Target, a DUF4431 domain-containing protein from Xenorhabdus: MLKKIAVALFLVSATANATDLPYFKTVGVSGILSTVDGDDDGLPYSLKEMPVIKLDSPVNVIAPSSDDEDTETFTEIGVSTIQLAMDKDWMMEKFRQMKGQRARVMCGFYHSHTAHHVTPVVCDVANITTIN

Starting antibody Fv, numbered sequentially along each chain: VH: EVQLVESGGGLVQPGGSLRLSCAASGYTNPYYDYHWVRQAPGKGLEWIGGIDPVRGKTIFSPKFKGRFTISADTSKNTAYLQMNSLRAEDTAVYYCAREFFRLVFDYWGQGTLVTVSS VL: DIQMTQSPSSLSASVGDRVTITCRASSSSSGSYYHWYQQKPGKAPKLLIYSTDNLQSGVPSRFSGSRSGTDFTLTISSLQPEDFATYYCQQDSLRTLTVTFGQGTKVEIK

In silico complex, binder last:
Amino acid sequence: MLKKIAVALFLVSATANATDLPYFKTVGVSGILSTVDGDDDGLPYSLKEMPVIKLDSPVNVIAPSSDDEDTETFTEIGVSTIQLAMDKDWMMEKFRQMKGQRARVMCGFYHSHTAHHVTPVVCDVANITTIN
Amino acid sequence: EVQLVESGGGLVQPGGSLRLSCAASGYTNPYYDYHWVRQAPGKGLEWIGGIDPVRGKTIFSPKFKGRFTISADTSKNTAYLQMNSLRAEDTAVYYCAREFFRLVFDYWGQGTLVTVSS
Amino acid sequence: DIQMTQSPSSLSASVGDRVTITCRASSSSSGSYYHWYQQKPGKAPKLLIYSTDNLQSGVPSRFSGSRSGTDFTLTISSLQPEDFATYYCQQDSLRTLTVTFGQGTKVEIK
Repeated sequence: MLKKIAVALFLVSATANATDLPYFKTVGVSGILSTVDGDDDGLPYSLKEMPVIKLDSPVNVIAPSSDDEDTETFTEIGVSTIQLAMDKDWMMEKFRQMKGQRARVMCGFYHSHTAHHVTPVVCDVANITTIN
Repeated sequence: EVQLVESGGGLVQPGGSLRLSCAASGYTNPYYDYHWVRQAPGKGLEWIGGIDPVRGKTIFSPKFKGRFTISADTSKNTAYLQMNSLRAEDTAVYYCAREFFRLVFDYWGQGTLVTVSS
Repeated sequence: DIQMTQSPSSLSASVGDRVTITCRASSSSSGSYYHWYQQKPGKAPKLLIYSTDNLQSGVPSRFSGSRSGTDFTLTISSLQPEDFATYYCQQDSLRTLTVTFGQGTKVEIK
């Protein structure tokens, strides 16, 4: 509780306007499709050019109220960059075509759990569409 | 080409211990999370747990937590399953598998047989 | 605790038949995903379908996956002699970081 209060006070202006979004439900976000390089110093693999969406506005991703089974899913405040997990060839192709452009992505959010996750919140991509 | 090769299986007496190895090779994205899955003779697949080999973080099926341990040595591209206090019901083929994507296993080793018998 | 019920436990079918195998989850929640594996006798499992309906590279197009509510279905549109195998569904939960396999369905050619 004290750590959350301290974080909220530090980021009040950034997070006061942020929309609250749930984990594990399909939601839409908008932003610029991009890549980021994760910190792979000392790792035996590359975290270069990891696909992300850089959001138009920060969001808060709210952990479900729950028992023990959700201890690995944490509320994240002021999220502005979300890694895209894409499991279909057409999604990857669309991402490559739209890289650098503004898009709407339909996401099921989940929390990072391996070293291959470069953002705390990851989008399980359901759809990617253009917007201007 | 990604390959996973299990070793260390064999015959062991009840109450014994055994360490299995899973050696990974291949150069295109060769460093994924390792998982162990076993299959008793004539039975189905049973997930044991997995490890992020670089940071050492493990996840386990509740059935095996505390009974088996998983470790990795990144300098050898190898994961390990340590099994202690073995019982007859632990007799199985033990597979190593690679996590491709969100707990999906796209490459599997050939398996190594563990037989727990007097 | 999520349980996977796979049906049928076994079946016999002729070459050319349409085969359907169903996997039902005891409960459904977002953040859970479903995959299908084929295992031939004496061999390791092989990934067929991931995330309900994505066909793994090198898997013949006669295999397909679908969902209706909590029921997940593997379909073989025209059974071939090489499809004699046991098929497993897998549920994972990204919420709890757990993996559960169904009990398997043995497909025999007759």

All structures and binding outcomes here are computed predictions, not measurements.

## Mutant 1

Problem: VH Leu103 has no stable contact with the target. Is predicted binding gained or reduced with L103F?

Solution: Gained. Phe103 makes no stable contact either, so the contacts do not explain why. This mutant becomes the parent, the best design so far and the basis for further substitutions.

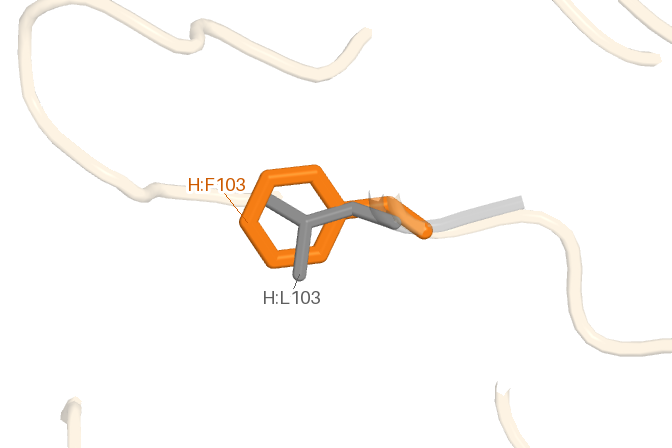
VH L103F, with the old side chain gray and the new one orange; target residues, blue in close-ups, are too distant to appear. The close-ups each come from a single predicted structure, whose polar contacts are dashed; the description keeps to bonds found in a majority of the models.

## Mutant 2

Problem: VH Asp52 hydrogen-bonds to the target's Ala115 backbone, VL Asp53 forms a salt bridge with target Lys88, and VL Arg95 contacts target Phe24, Pro64 and Thr71. Do VH D52N, VL D53T and VL R95S together reduce affinity?

Solution: Yes, predicted affinity falls sharply, and the parent stays. The Fv can no longer be placed reliably on the target. Losing the salt bridge may contribute, but the substitutions cannot be judged separately.

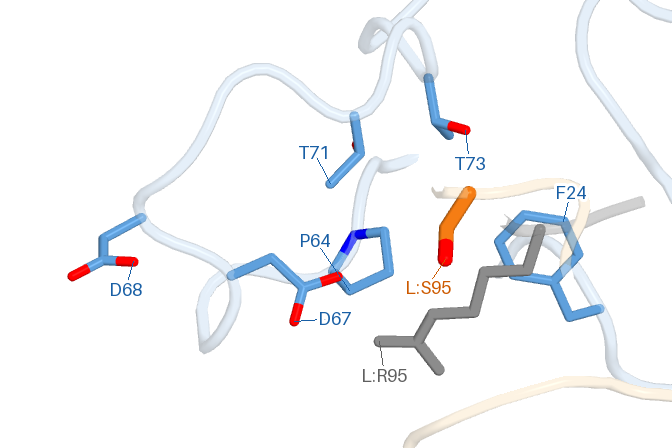
VL R95S, with target residues including Phe24, Pro64 and Thr71.

## Mutant 3

Problem: VL Gly31, in CDR-L1, only grazes target Phe24. How does G31F stack up against the parent?

Solution: Far ahead in predicted binding, and it is carried forward. Phe31 lies against target Phe24, Gly108 and Asp124, probably covering surface that glycine leaves exposed. Elsewhere, VH Tyr31 gains contacts with target Leu43, Leu47 and Ala115, although VH Asp52 loses its hydrogen bond.

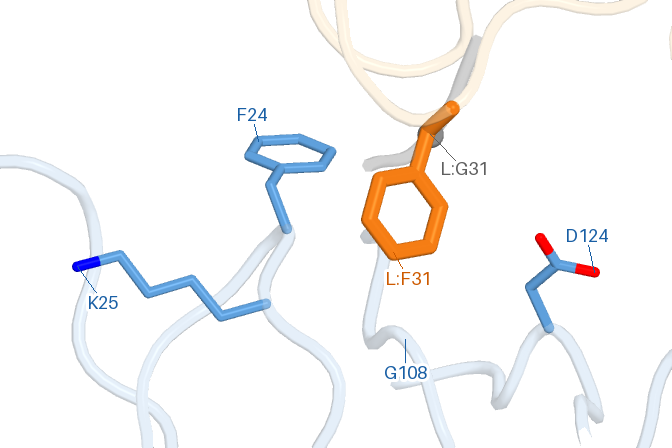
VL G31F, with target Phe24, Lys25, Gly108 and Asp124.

## Mutant 4

Problem: VL Arg95, in CDR-L3, rests against target Phe24. Is R95F deleterious to binding?

Solution: Yes, it is predicted to be strongly deleterious and is dropped. No reliable binding pose emerges. An aromatic neighbor does not guarantee that a ring fits; this position may need arginine's flexibility or charge.

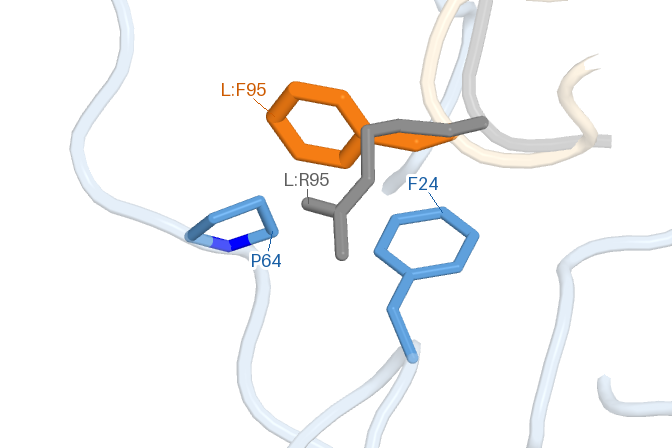
VL R95F, with target Phe24 and Pro64.

## Mutant 5

Problem: VH Thr28 brushes target Tyr45, VH Tyr32 sits against target His116, and VH Arg55 hydrogen-bonds to the backbone of target Thr114 and His117. If T28S, Y32W and R55K were made, would binding suffer?

Solution: Yes, modelled binding suffers, so the parent stays. Ser28 has no stable contact, Trp32 meets target Pro44, and Lys55 merely skims target Thr114. Lysine probably cannot reproduce the hydrogen bonds of arginine's guanidinium group, though its effect is not isolated.

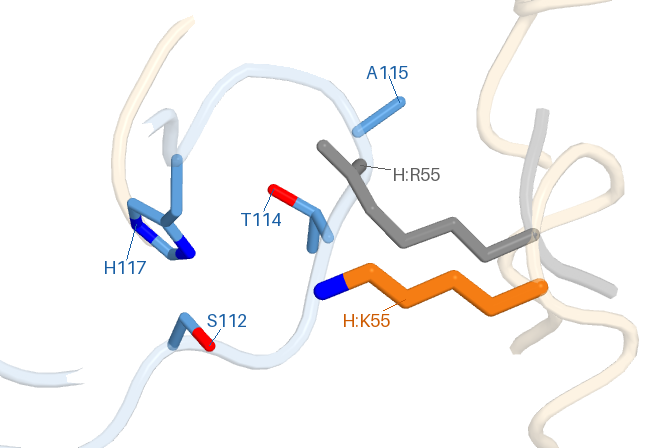
VH R55K, with target Ser112, Thr114, Ala115 and His117.

## Mutant 6

Problem: VH Asp33, in CDR-H1, touches target Thr114 and hydrogen-bonds to the target's Ala115 backbone. Is D33A positive, negative or null for affinity?

Solution: Negative, by prediction, and it is not kept. Ala33 holds neither contact, and VH Tyr31 loses target Leu43, Ser46 and Leu47. A methyl group cannot replace the carboxylate's hydrogen bond, which may help seat the loop.

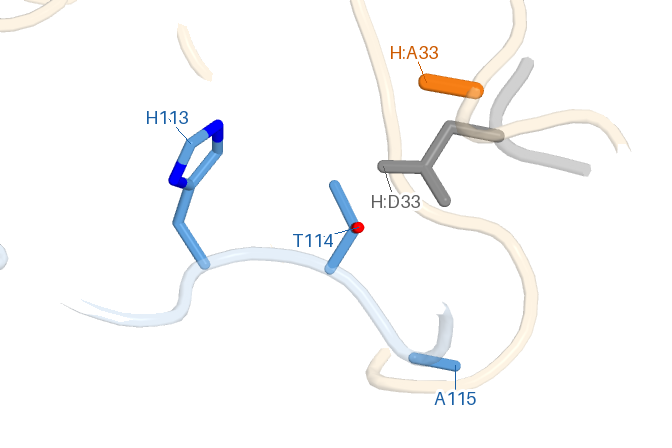
VH D33A, with target His113, Thr114 and Ala115.

## Mutant 7

Problem: VH Thr58, in CDR-H2, makes no consistent target contact. Is binding gained or reduced with T58V?

Solution: Greatly reduced in the prediction, so the parent stands. Val58 also lacks a partner, while VH Tyr31 loses target Ser46 and VL Phe31 loses target Asp124. Direct contacts offer no explanation; threonine's hydroxyl might support the loop's shape.

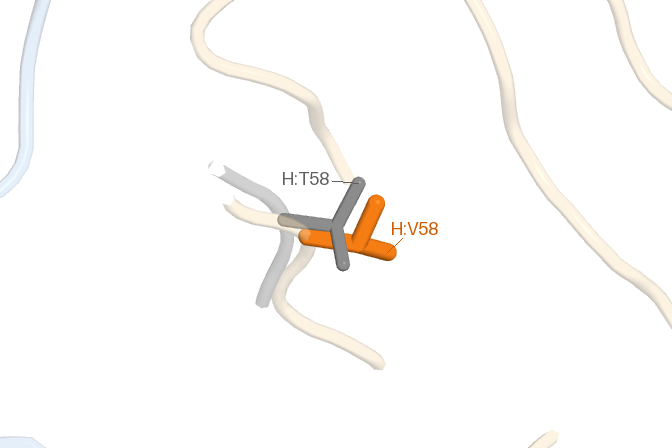
VH T58V, with no target residue near enough to show.

## Mutant 8

Problem: VH Tyr32 contacts target His116, VL Leu94 leans on target Tyr110, and VL Thr96 has no regular partner. Do VH Y32H, VL L94S and VL T96S reduce affinity?

Solution: Yes, computed affinity drops steeply, and none is kept. The Fv's placement becomes uncertain. Serine would offer target Tyr110 much less hydrophobic surface than leucine does, but the other substitutions may share the blame.

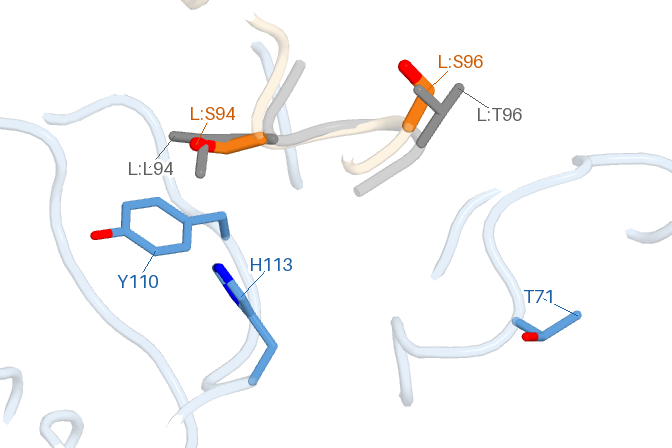
VL L94S and T96S, with target Thr71, Tyr110 and His113.

## Mutant 9

Problem: VH Phe103 grazes target His113, VL Ser30 has no stable contact, and VL Phe31 covers target Phe24, Gly108 and Asp124. How does a mutant with VH F103L, VL S30G and VL F31G compare with the parent?

Solution: Far behind in predicted binding, and it is discarded. The pose shifts, both glycines only brush target Phe24, and Leu103 has no lasting contact. Undoing two individually favorable substitutions probably explains the loss, leaving the effect of S30G unknown.

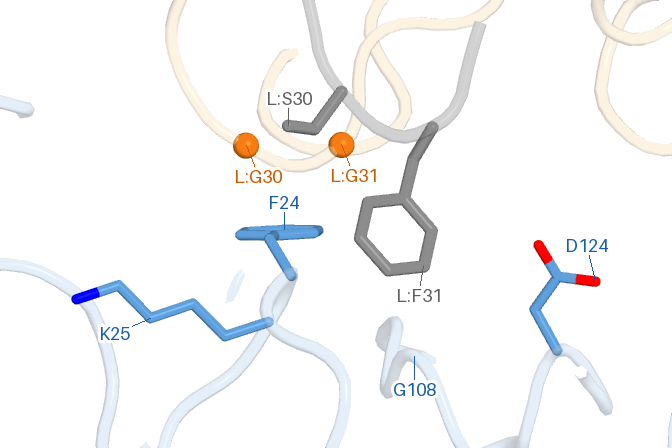
VL F31G and S30G, with target Phe24, Lys25, Gly108 and Asp124.

## Mutant 10

Problem: VH Asp52 touches target Thr114 and Ala115, VH Arg55 bonds to the backbone of target Thr114 and His117, and VH Phe101 lies against target Ala85 and Asp87. Are D52S, R55E and F101Y together deleterious?

Solution: Yes, severely so in the prediction, and the parent remains. Ser52 and Glu55 hardly reach the target, and Tyr101 retains only target Asp87. Glutamate cannot donate hydrogen bonds as arginine does, a plausible cause that this combination cannot single out.

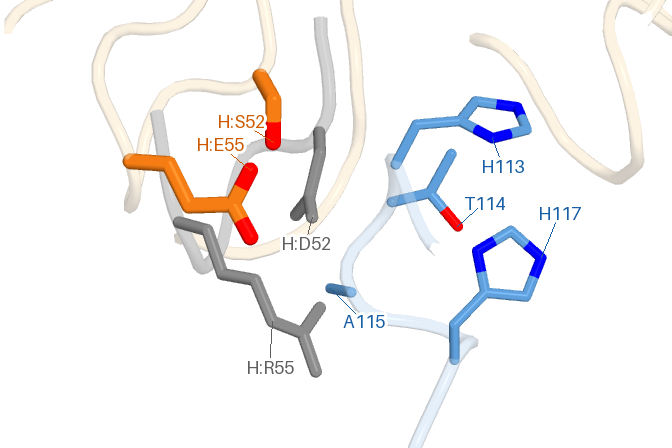
VH R55E and D52S, with target His113, Thr114, Ala115 and His117.

## Mutant 11

Problem: VL Tyr33, in CDR-L1, hydrogen-bonds to target Asp124. If Y33E were made, would binding suffer?

Solution: Yes, binding is expected to suffer badly, so tyrosine stays. No dependable pose is found. Glutamate removes a hydrogen-bond donor and probably repels the target's nearby Asp87 and Asp124.

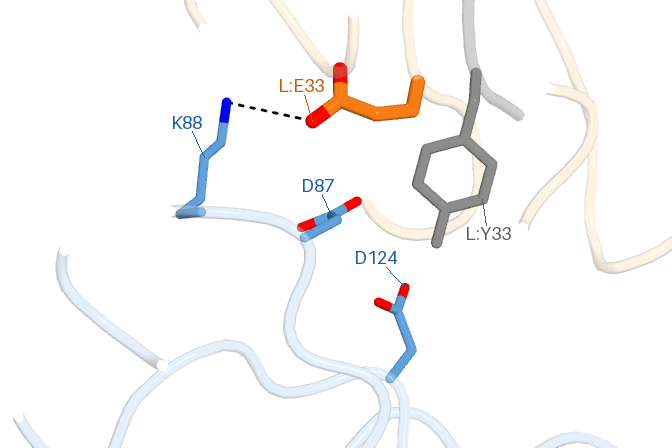
VL Y33E, with target Asp87, Lys88 and Asp124.

## Mutant 12

Problem: VH Thr28 skims target Tyr45, and VH Tyr32 contacts target His116. VH Tyr31 lies among target Leu43, Tyr45, Ser46, Leu47 and Ala115, with hydrogen bonds to target Asp39 and His116. Are T28S, Y31A and Y32W together positive, negative or null for affinity?

Solution: Positive, by prediction, and this mutant becomes the parent. Ser28 and Ala31 both form backbone-to-backbone hydrogen bonds with target Ser46. Ala31 still touches target Tyr45, Leu47 and Ala115, Trp32 makes only glancing contacts, and VH Asn29 bonds to the target's Lys48 backbone.

A smaller residue at VH 31 may let the backbones approach each other. T28S and Y32W lose alongside R55K in mutant 5, so their value may depend on context, and Y31A is not tested alone.

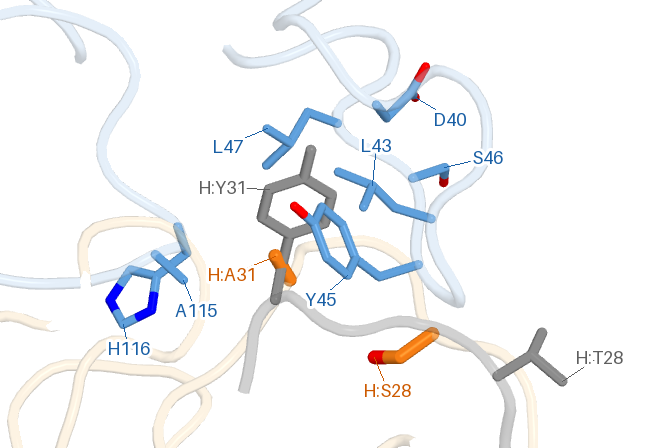
VH Y31A and T28S, with target residues including Tyr45, Ser46, Leu47 and Ala115.

## Mutant 13

Problem: VH Ser28 pairs with the target's Ser46 backbone, VL Tyr33 hydrogen-bonds to target Asp124, and VL Asn54 bonds to the target's Asp87 backbone. Is binding gained or reduced with VH S28N, VL Y33K and VL N54K?

Solution: Predicted binding is reduced, and the parent stays. Lys33 forms salt bridges with target Asp87 and Asp124, and Lys54 with target Asp89. However, Asn28 only grazes target Pro44, and VH Tyr27 and Asn29 lose contacts. Loosening CDR-H1 may outweigh the new charge pairs.

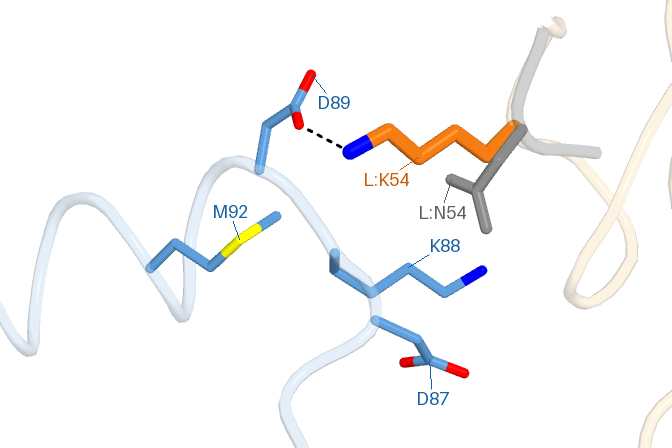
VL N54K, with target Asp87, Lys88, Asp89 and Met92.

## Mutant 14

Problem: VL Asp53, in CDR-L2, forms a salt bridge with target Lys88. Does D53L reduce affinity?

Solution: Yes, modelled affinity decreases greatly, so aspartate stays. Leu53 finds no stable partner, and CDR-H1 loses contacts with target Pro44 and Ser46. The salt bridge, which leucine cannot make, probably helps orient the whole Fv.

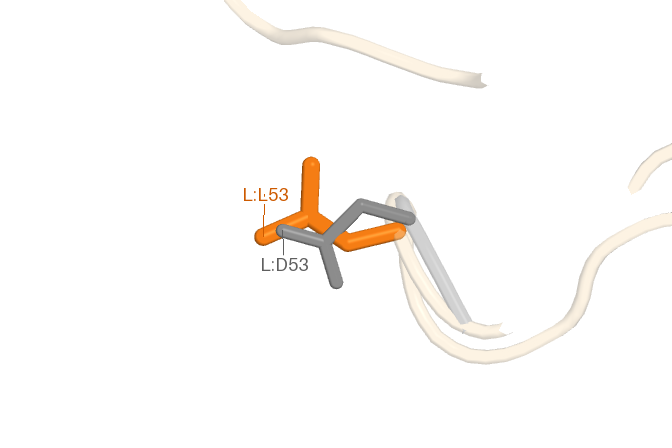
VL D53L, with the old binder overlaid on the new pose and no target residue near enough to show.

## What the target wants

The best design is mutant 12, which carries VH T28S, Y31A, Y32W and L103F plus VL G31F. Its interface is confidently modelled, and its predicted binding is far better than that of the starting Fv.

Final sequence: VH: EVQLVESGGGLVQPGGSLRLSCAASGYSNPAWDYHWVRQAPGKGLEWIGGIDPVRGKTIFSPKFKGRFTISADTSKNTAYLQMNSLRAEDTAVYYCAREFFRFVFDYWGQGTLVTVSS VL: DIQMTQSPSSLSASVGDRVTITCRASSSSSFSYYHWYQQKPGKAPKLLIYSTDNLQSGVPSRFSGSRSGTDFTLTISSLQPEDFATYYCQQDSLRTLTVTFGQGTKVEIK

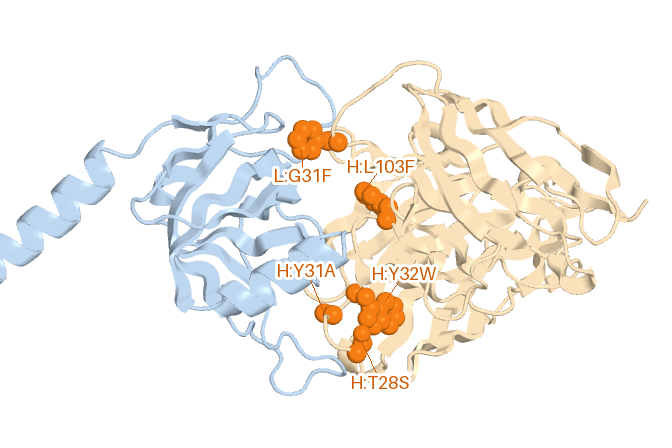
The final complex, with the target pale blue, the binder pale orange and side chains that differ from the start as orange spheres.

In VL, single substitutions show that the predictions favor aromatic Phe31 and flexible, charged Arg95 beside target Phe24. They also favor a hydrogen-bond donor, VL Tyr33, facing target Asp124, and acidic VL Asp53 opposite target Lys88. Hydrophobic VL Leu94 against target Tyr110 has support only from a combined mutant.

In VH, the predictions favor Asp33 and, less certainly, Asp52 and Arg55 as polar partners for the target's Thr114 to His117 loop. Small VH Ser28 and Ala31, introduced together with Trp32, suit backbone pairing with target Ser46. VH Phe103 and Thr58 are preferred despite little direct contact. Salt bridges from VH Arg102 to target Asp87 and Asp124, and from VH Lys57 to target Glu72, also feature in the modelled interface but are untested.

The predictions disfavor placing an acid near target Asp124, removing the partner of target Lys88, and swapping VH Thr58 or VL Arg95 for the hydrophobic residues tried. They also suggest that extra salt bridges need not repay the loss of CDR-H1 backbone pairing.